# Fitting a minibinder to a putative Actinomycetospora acetyltransferase

The site on this target, a putative acetyltransferase from Actinomycetospora, poses a problem of mixed chemistry. Aromatic and aliphatic side chains lie among acidic ones, spread over helices, strands and loops. A binder has to cover nonpolar surface without leaving the neighbouring charges and backbone groups deprived of both water and partners.

Target sequence: MHIRDSVPADLEALVGIWRRAVDATHDFLTTEAVDGFEARVRGELPRAAVRVAVGPDDGPLGFLAARGGEIDMLFVDPAAHGRGVGTALLDDVRAPILTLDVNEQNEAGRAWYGRRGFVATGRSETDGDGLPYPLIHLRRVTPPRSTRDGSAHNGR

Starting binder, 92 residues: MSLEEIRRKGREKDPKTYLAYLFIYHVRNFFFKNQGSALFLILSAGYRLANSGDPAAVRQLEEAARRMGVSSLEELADELNRRLEERERRRR

Predicted complex (target, then binder):
């Protein structure tokens, strides 16, 4: 598995990963609703700076979009769960500091990021829509490249 | 369908249908960055209640109403619609 920039030929594979991830977690949505979401995602992905995790056959396994150190999207194909794809995508972000917000009530998400080195740095009483659902501000310092990926080594 | 039309049609039915209509509008227009937001999650609870009667959705909507200081699903739906309008203005 390795990480690369997305290319235009990836688009349908990335939309497929997104669709399968949504279907796995939002199975209550009608087909019409998900089709509308898919059209939106298909329009937005080419404009995003997307990094792609690929298998030995160059097939996409997951993807991440970030603006500097701010993570906008992280999706892993459900068929690729348990292979460290999400961690590899996070570790690939070149920004020296990674930041994201997670709802205070999202215990699973907070635990997941905590296991990957994110720590709480603050809390907002309301979210970006002004709703009274506190956000926990998470931050991780990106390890120096030579200690993390050893650019001269090819991983598994 | 415009947000104003969704409001009108939703209000002509019942509060959970109103929330479900707002959810579909929200997802179609804001989905890319917003799957984990409280707005998305509350509206999705309204959608689940309208379509399946999910007991967890009832609890989520009751908690949302309590947090927002409203006493009915109708008031909750109106408040969430107002937040959708505000989000639209920020996007412009």
């Amino acid at each position: 598995m390795h990480i690369r920039d997305s290319v235009p030929a990836d688009l349908e594979a990335l939309v497929g990963i997104w669709r399968r991830a949504v279907d796995a977690t939002h199975d209550f949505l009608t087909t019409e609703a998900v089709d509308g979401f898919e059209a939106r995602v298909r329009g937005e992905l080419p404009r995003a700076a997307v990094r792609v995790a690929v298998g030995p056959d160059d097939g996409p396994l997951g993807f991440l979009a970030a603006r500097g150190g701010e993570i906008d999207m992280l999706f892993v194909d459900p068929a690729a769960h348990g292979r460290g794809v999400g961690t590899a995508l996070l570790d690939d972000v070149r920004a020296p500091i990674l930041t994201l917000d997670v709802n205070e009530q999202n215990e699973a998400g907070r635990a997941w990021y905590g296991r990957r080195g994110f720590v709480a740095t603050g809390r907002s009483e309301t979210d970006g829509d002004g709703l009274p659902y506190p956000l926990i501000h998470l931050r991780r310092v990106t390890p120096p490249r030579s200690t993390r990926d050893g650019s001269a080594h090819n991983g598994r | 369908m415009s947000l104003e039309e969704i409001r009108r049609k939703g209000r002509e039915k019942d509060p959970k249908t109103y929330l479900a209509y707002l959810f579909i509008y929200h997802v179609r227009n804001f989905f890319f960055k917003n799957q984990g937001s409280a707005l998305f999650l509350i509206l999705s609870a309204g959608y689940r209640l309208a379509n399946s009667g999910d007991p967890a959705a009832v609890r989520q909507l009751e908690e949302a109403a309590r947090r927002m200081g409203v006493s009915s699903l109708e008031e909750l739906a109106d408040e969430l619609n107002r937040r959708l309008e505000e989000r639209e203005r920020r996007r412009r």

Every structure and every change in binding described here comes from computation, and none from measurement. Each step applies its mutations to the binder that is the running best, initially the starting design.

## Helix 2 and the target's acidic loop

In step 1, the binder carrying p.Arg28Lys/p.Met68Lys/p.Arg91Leu shows a predicted loss of affinity in comparison to the running best. Binder Met68 originally rests against target Leu131 and Pro132. Binder Arg28 only grazes target Glu32, Phe37 and Arg40, and binder Arg91 sits near the like charge of that same Arg40. The variant cannot be placed reliably, so its contacts are unknown. Putting lysine against a nonpolar patch may cost more than relieving the repulsion returns.

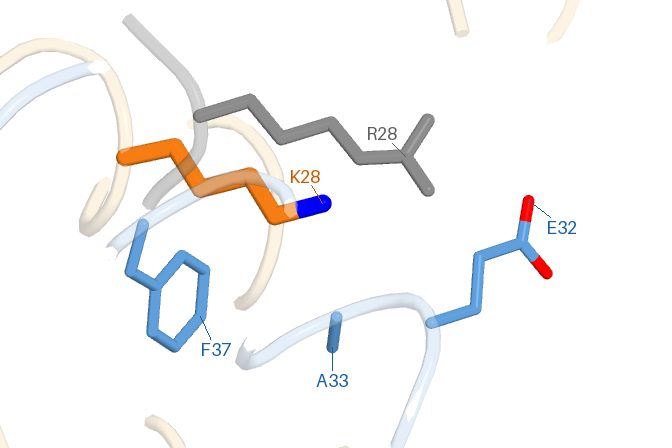
The p.Arg28Lys site, overlaid on the earlier pose, with the old side chain gray, the new one orange and target Glu32, Ala33 and Phe37 blue. Each close-up shows one of several predicted models, with close polar atoms joined by dashes; the text counts only contacts that most of the models share.

The p.Arg28Asn/p.Ala38Ser/p.Arg87Tyr form, in step 2, is predicted to grip the target less tightly. In the running best, binder Ala38 in helix 3 touches target Tyr133, and binder Arg87 in helix 5 forms a salt bridge with target Asp129. No dependable arrangement emerges for the variant. Tyrosine cannot supply the charge for that bridge, which is one plausible cause.

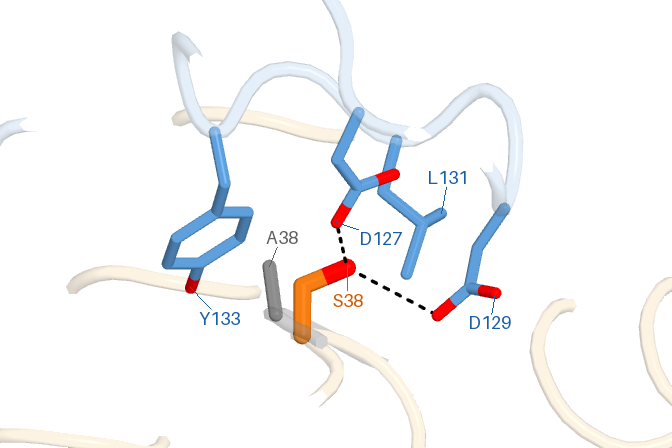
Mutation p.Ala38Ser beside target Asp127, Asp129, Leu131 and Tyr133.

With p.Leu39Tyr/p.Arg67Glu/p.Met68Gln installed in step 3, the design is expected to be an inferior binder. All three positions face one target loop: binder Leu39 lies against its Asp129 and Leu131, binder Met68 against its Leu131 and Pro132, and binder Arg67 against its Tyr133, with a hydrogen bond to the Pro132 backbone. The new geometry is uncertain, but glutamate cannot donate that bond and brings negative charge toward an already acidic loop.

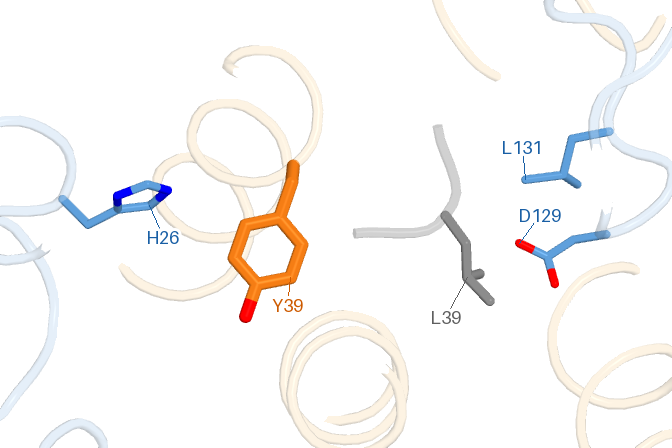
Mutation p.Leu39Tyr, overlaid on the earlier pose, with target His26, Asp129 and Leu131.

## The target's aromatic surface

In step 4, p.Tyr47Asn/p.Glu63Arg likely disfavors complex formation, according to the prediction. Binder Tyr47 in helix 3 covers target Phe28 and Leu29 and hydrogen-bonds to the backbone of target Thr30, whereas binder Glu63 merely brushes target Tyr133. The variant has no trustworthy placement. Asparagine is probably too short and polar to stand in for the ring.

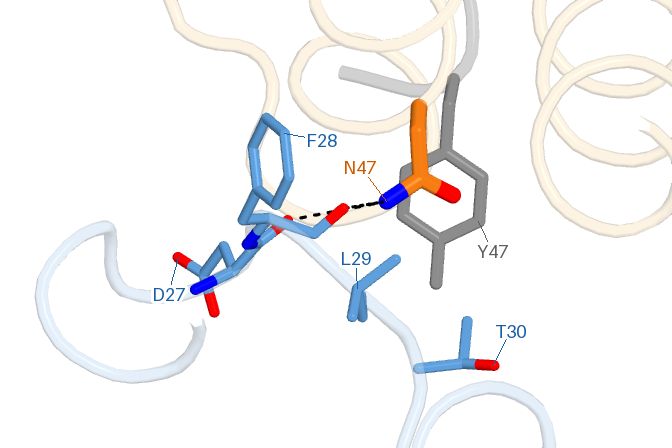
Mutation p.Tyr47Asn near target Asp27, Phe28, Leu29 and Thr30.

Predicted binding after p.Phe32Gln/p.Gln35Asn/p.Arg48Ile, step 5, is reduced. From the loop after helix 2, binder Phe32 reaches target Val41, Leu45 and Met73, and binder Gln35 meets target Phe75. Binder Arg48 leans on target Phe28. The new contacts are unresolved, although a polar amide at position 32 seems a poor match for such nonpolar neighbours.

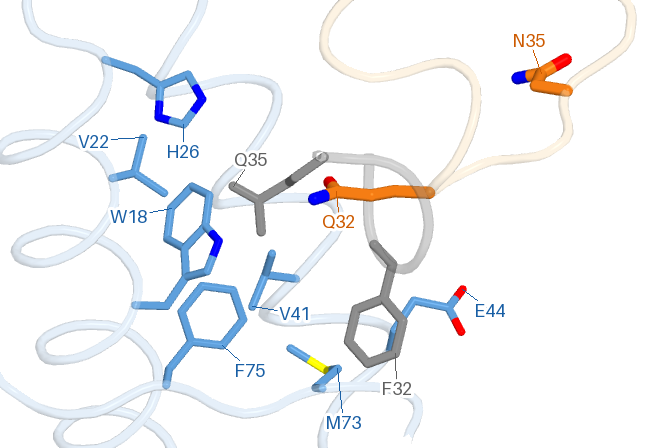
Mutations p.Phe32Gln/p.Gln35Asn, overlaid on the earlier pose, among target Trp18, Val22, Val41, Met73 and Phe75.

In step 6, the binder carrying p.Arg28Tyr/p.Phe40Met/p.Ile42Thr shows lower computed affinity than the running best. On helix 3, binder Phe40 contacts target His26 and binder Ile42 contacts target Tyr133. The model does not settle on a complex for the variant. Reduced nonpolar cover for these target rings could account for the loss, as could the new ring at binder position 28.

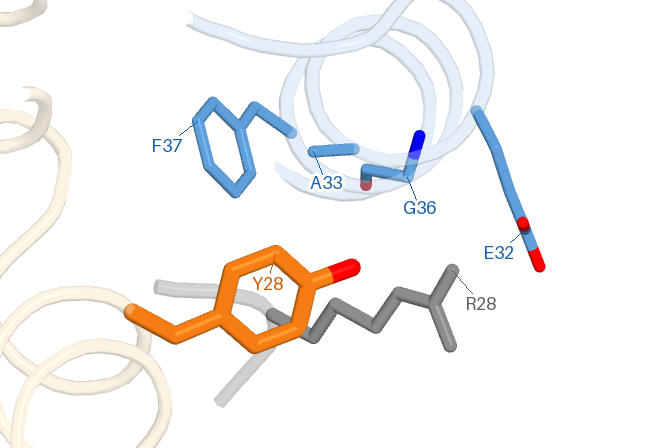
Mutation p.Arg28Tyr, overlaid on the earlier pose, with target Glu32, Ala33, Gly36 and Phe37.

The p.His26Phe/p.Asn81Leu form, in step 7, is predicted to grip the target more tightly and becomes the running best. Neither position, in helices 2 and 5 respectively, holds a steady target contact before or after. Elsewhere, binder Arg83 comes to rest against target Asp129, while binder Phe32 leaves target Val41 and binder Tyr47 leaves target Phe28. These contacts do not explain the gain. The more hydrophobic side chains might stabilize the binder's own fold.

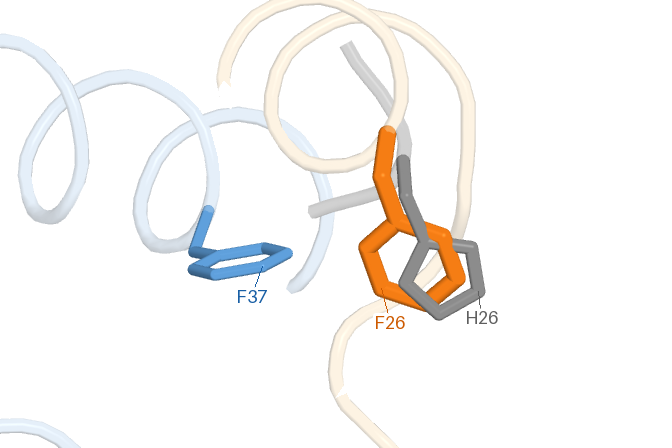
Mutation p.His26Phe shown with target Phe37.

## The arginines of helices 4 and 5

With p.Phe26Ala/p.Arg67Gln/p.Arg90Tyr installed in step 8, the design is expected to be a far inferior binder. The mutations remove the newly acquired ring along with binder Arg67, which bonds to the backbone of target Pro132, and binder Arg90, which pairs with target Asp129. No reliable complex is available to separate these effects, but less positive charge beside the acidic loop plausibly contributes.

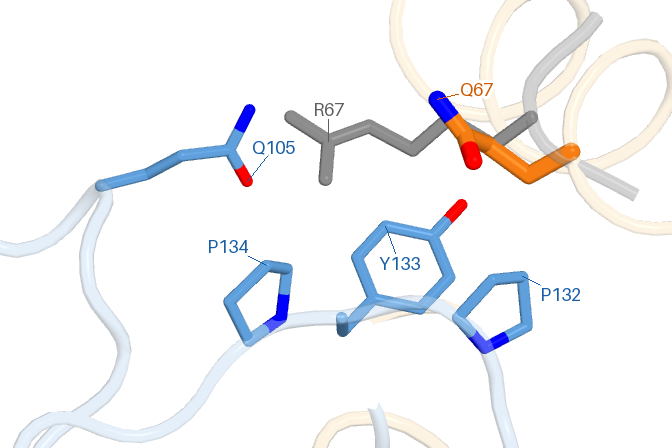
Mutation p.Arg67Gln beside target Gln105, Pro132, Tyr133 and Pro134.

In step 9, p.Phe32Val/p.Glu63Ala/p.Arg87Met is predicted to disfavor complex formation strongly. In the running best, binder Phe32 now lies against target Phe37, binder Glu63 skims target Tyr133, and binder Arg87 bridges to target Asp129. The variant's position is undetermined. Methionine cannot keep the salt bridge, and valine may be too short to replace the ring.

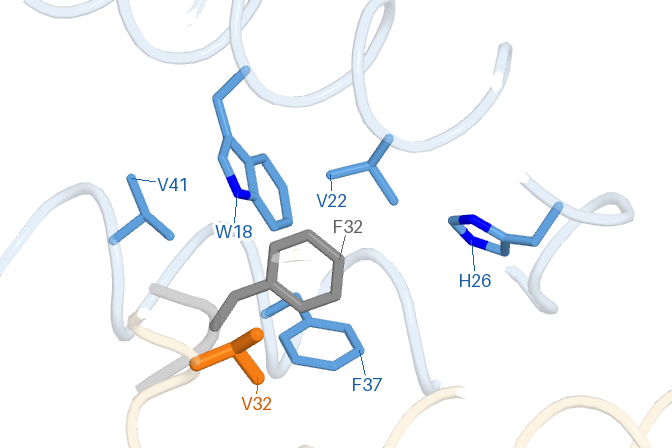
Mutation p.Phe32Val among target Trp18, Val22, His26, Phe37 and Val41.

Modelled binding after p.Phe40Leu/p.Ile42Ala/p.Arg83Glu, step 10, is sharply reduced. Beforehand, binder Phe40 touches target His26 and Phe37, and binder Ile42 touches target Tyr133. Binder Arg83 lies along target Asp129 and Leu131 and bonds to the Asp129 backbone. With no credible structure for the variant, the likely causes are inferred: smaller side chains on helix 3, and a carboxylate placed next to another.

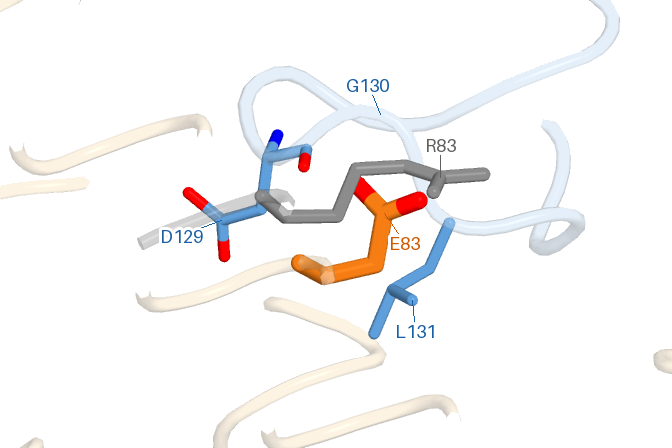
Mutation p.Arg83Glu next to target Asp129, Gly130 and Leu131.

## The end of helix 2 and the adjoining loop

In step 11, the binder carrying p.Val27Ile/p.Ile42Ala shows a large predicted loss of affinity against the running best. Binder Val27 sits against Ala33 and Phe37 of a target helix, and binder Ile42 against target Tyr133. The variant cannot be positioned with confidence. Isoleucine may crowd the meeting of the helices, but p.Ile42Ala also appears in step 10 and could be responsible alone.

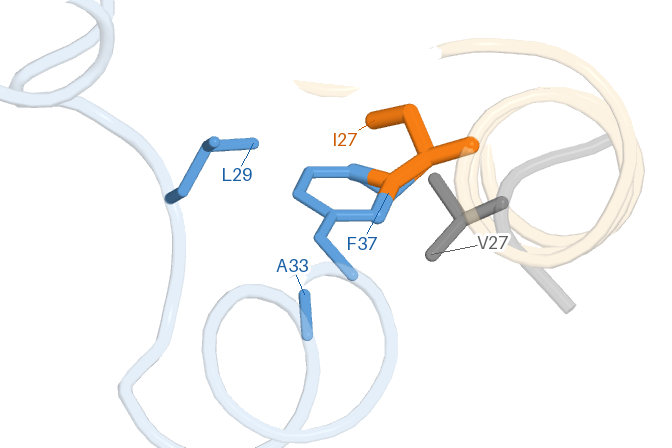
Mutation p.Val27Ile facing target Leu29, Ala33 and Phe37.

The p.Phe31Tyr/p.Ala38Gly form, in step 12, is computed to hold the target more tightly, and both mutations are carried forward. Binder Phe31 touches target Glu44 and Met73, whereas its replacement lies against target Arg40, Val41 and Glu44, a partly charged setting that may suit a ring bearing a hydroxyl. Binder position 38 exchanges its contact with target Tyr133 for a backbone hydrogen bond to target Asp127, perhaps because glycine permits a closer approach. Binder Ser37 also gains a backbone bond to target Asn103, and binder Phe32 gains contact with target His26 and Phe75. Neither mutation can be credited alone.

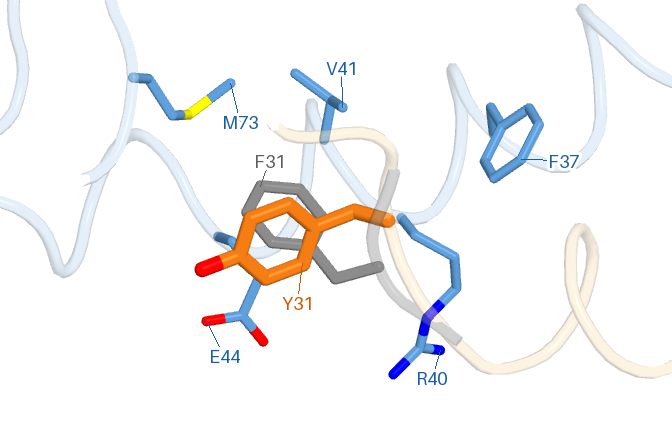
Mutation p.Phe31Tyr among target Phe37, Arg40, Val41, Glu44 and Met73.

With p.Phe26Met/p.Arg67Val installed in step 13, the design is predicted to be a much poorer binder. Binder Phe26 by now reaches target Phe37, and methionine does not hold that contact. Binder Val67 still touches target Pro132 but lacks the arginine's hydrogen bond to that backbone and its contact with target Tyr133. Binder Tyr31 also parts from target Arg40. The interface thus appears to loosen in separate regions at once.

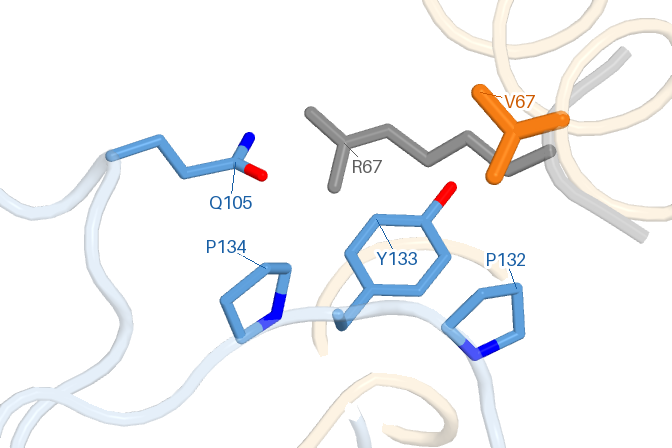
Mutation p.Arg67Val beside target Gln105, Pro132, Tyr133 and Pro134.

In step 14, p.Phe30Ile/p.Leu80Lys strongly disfavors complex formation in the model. Binder Phe30 makes only glancing contact with target Phe37 and Arg40, while binder Leu80 in helix 5 meets target Leu131. The replacements have no dependable contacts to inspect. A charge against that leucine is a reasonable suspect, echoing the lysine at position 68 in step 1.

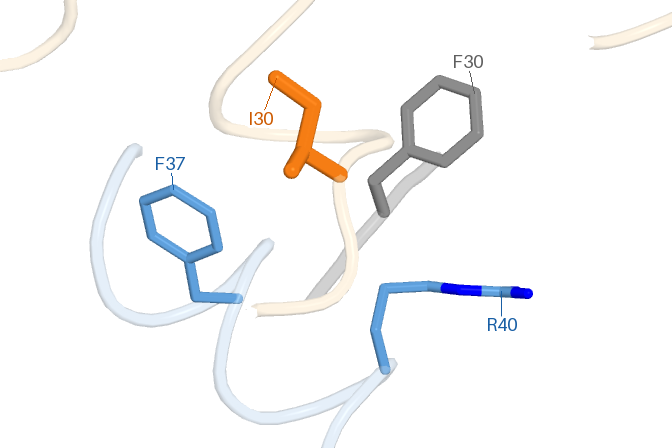
Mutation p.Phe30Ile, overlaid on the earlier pose, with target Phe37 and Arg40.

Predicted binding after p.Phe23Ala/p.Gln35Pro/p.Leu80His, step 15, is greatly reduced. In the running best, binder Phe23 covers target Leu29, binder Gln35 bonds to the backbone of target Ile71, and binder Leu80 covers target Leu131. How the variant would sit is unclear. Each mutation could do harm, since alanine removes nonpolar surface, proline constrains the loop and donates no hydrogen bond, and histidine is more polar than leucine.

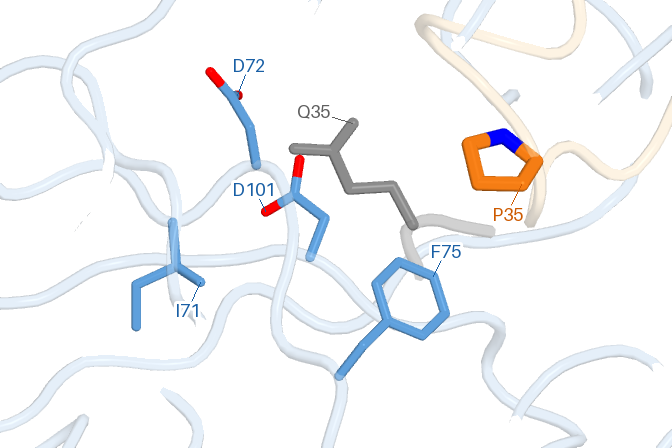
Mutation p.Gln35Pro, overlaid on the earlier pose, with target Ile71, Asp72, Phe75 and Asp101.

In step 16, the binder carrying p.Val27Phe/p.Arg90Thr shows a predicted loss of affinity relative to the running best. Binder Val27 touches target Ala33 and Phe37 and shares a main-chain hydrogen bond with the latter. Phenylalanine touches target Leu29 and Phe37 but lacks the bond, and binder Thr90 gives up the salt bridge to target Asp129. Although binder Tyr47 gains target Leu29, binder Phe26, Tyr31 and Phe32 lose target Phe37, Val41 and Val22 respectively. The larger ring may be wedging helix 2 away.

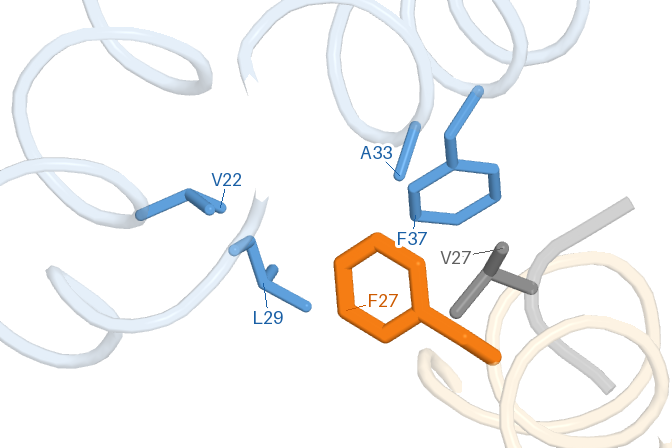
Mutation p.Val27Phe facing target Val22, Leu29, Ala33 and Phe37.

The p.Ile24Met/p.Val27Ala/p.Phe32Leu form, in step 17, is predicted to grip the target far more tightly and becomes the running best. Binder Met24 reaches target Glu32 and Ala33, where isoleucine has no steady contact. Binder Ala27 releases target Ala33 but keeps both the contact and the main-chain bond with target Phe37. Binder Leu32 retains target Val22 and Phe37 while giving up Trp18, His26 and Phe75. In addition, binder Tyr31 now touches and hydrogen-bonds to target Asp72, and binder Gln35 bonds to the backbone of target Asp101. Smaller side chains at 27 and 32 may let the loop seat more closely, though no mutation is tested alone.

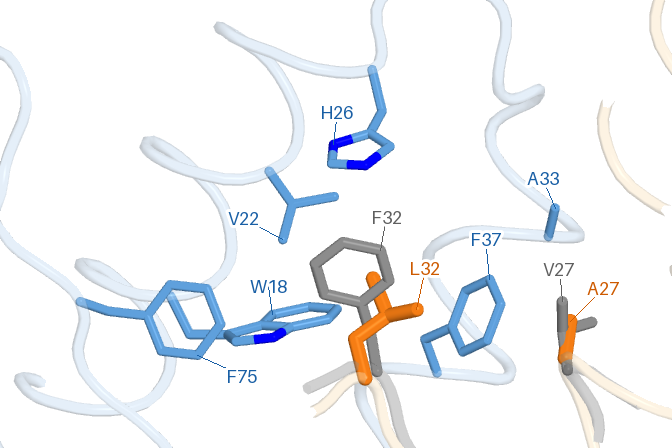
Mutations p.Val27Ala/p.Phe32Leu among target Trp18, Val22, His26, Ala33, Phe37 and Phe75.

## The interface as a whole

The best design overall is that of step 17, which is predicted to bind far better than the start. It carries p.Ile24Met/p.His26Phe/p.Val27Ala/p.Phe31Tyr/p.Phe32Leu/p.Ala38Gly/p.Asn81Leu.

Final sequence: MSLEEIRRKGREKDPKTYLAYLFMYFARNFYLKNQGSGLFLILSAGYRLANSGDPAAVRQLEEAARRMGVSSLEELADELLRRLEERERRRR

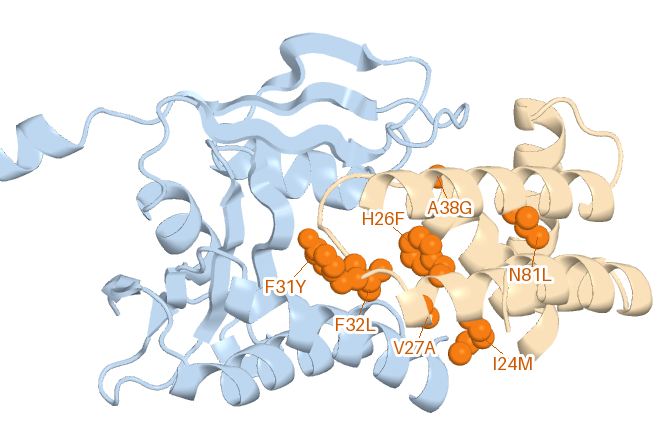
The whole final complex, with the target pale blue, the binder pale orange and the side chains that differ from the start as orange spheres.

Because every step combines mutations, preferences at single positions remain inferences. Around target Phe37, the predictions favor a closely fitted nonpolar cluster, with phenylalanines at binder positions 23 and 26, a small alanine at 27, leucine at 32 and a flanking methionine at 24. In the binder's loop and the start of helix 3, they favor tyrosine at 31 and glycine at 38, within a stretch whose backbone bonds to target Asp72, Asp101, Asn103 and Asp127.

They also favor keeping binder Phe40, Ile42 and Tyr47 against target His26, Tyr133 and Phe28 respectively, and nonpolar binder Leu39, Met68 and Leu80 around target Leu131. Arginines suit the acidic loop, with binder positions 67 and 83 bonding to its backbone and 87 and 90 pairing with target Asp129. The changes to avoid, on these predictions, are added bulk at binder position 27, a short or polar side chain at 32 or 42, charged or polar groups against target Leu131, and removal or charge reversal of the arginines that hold the acidic loop.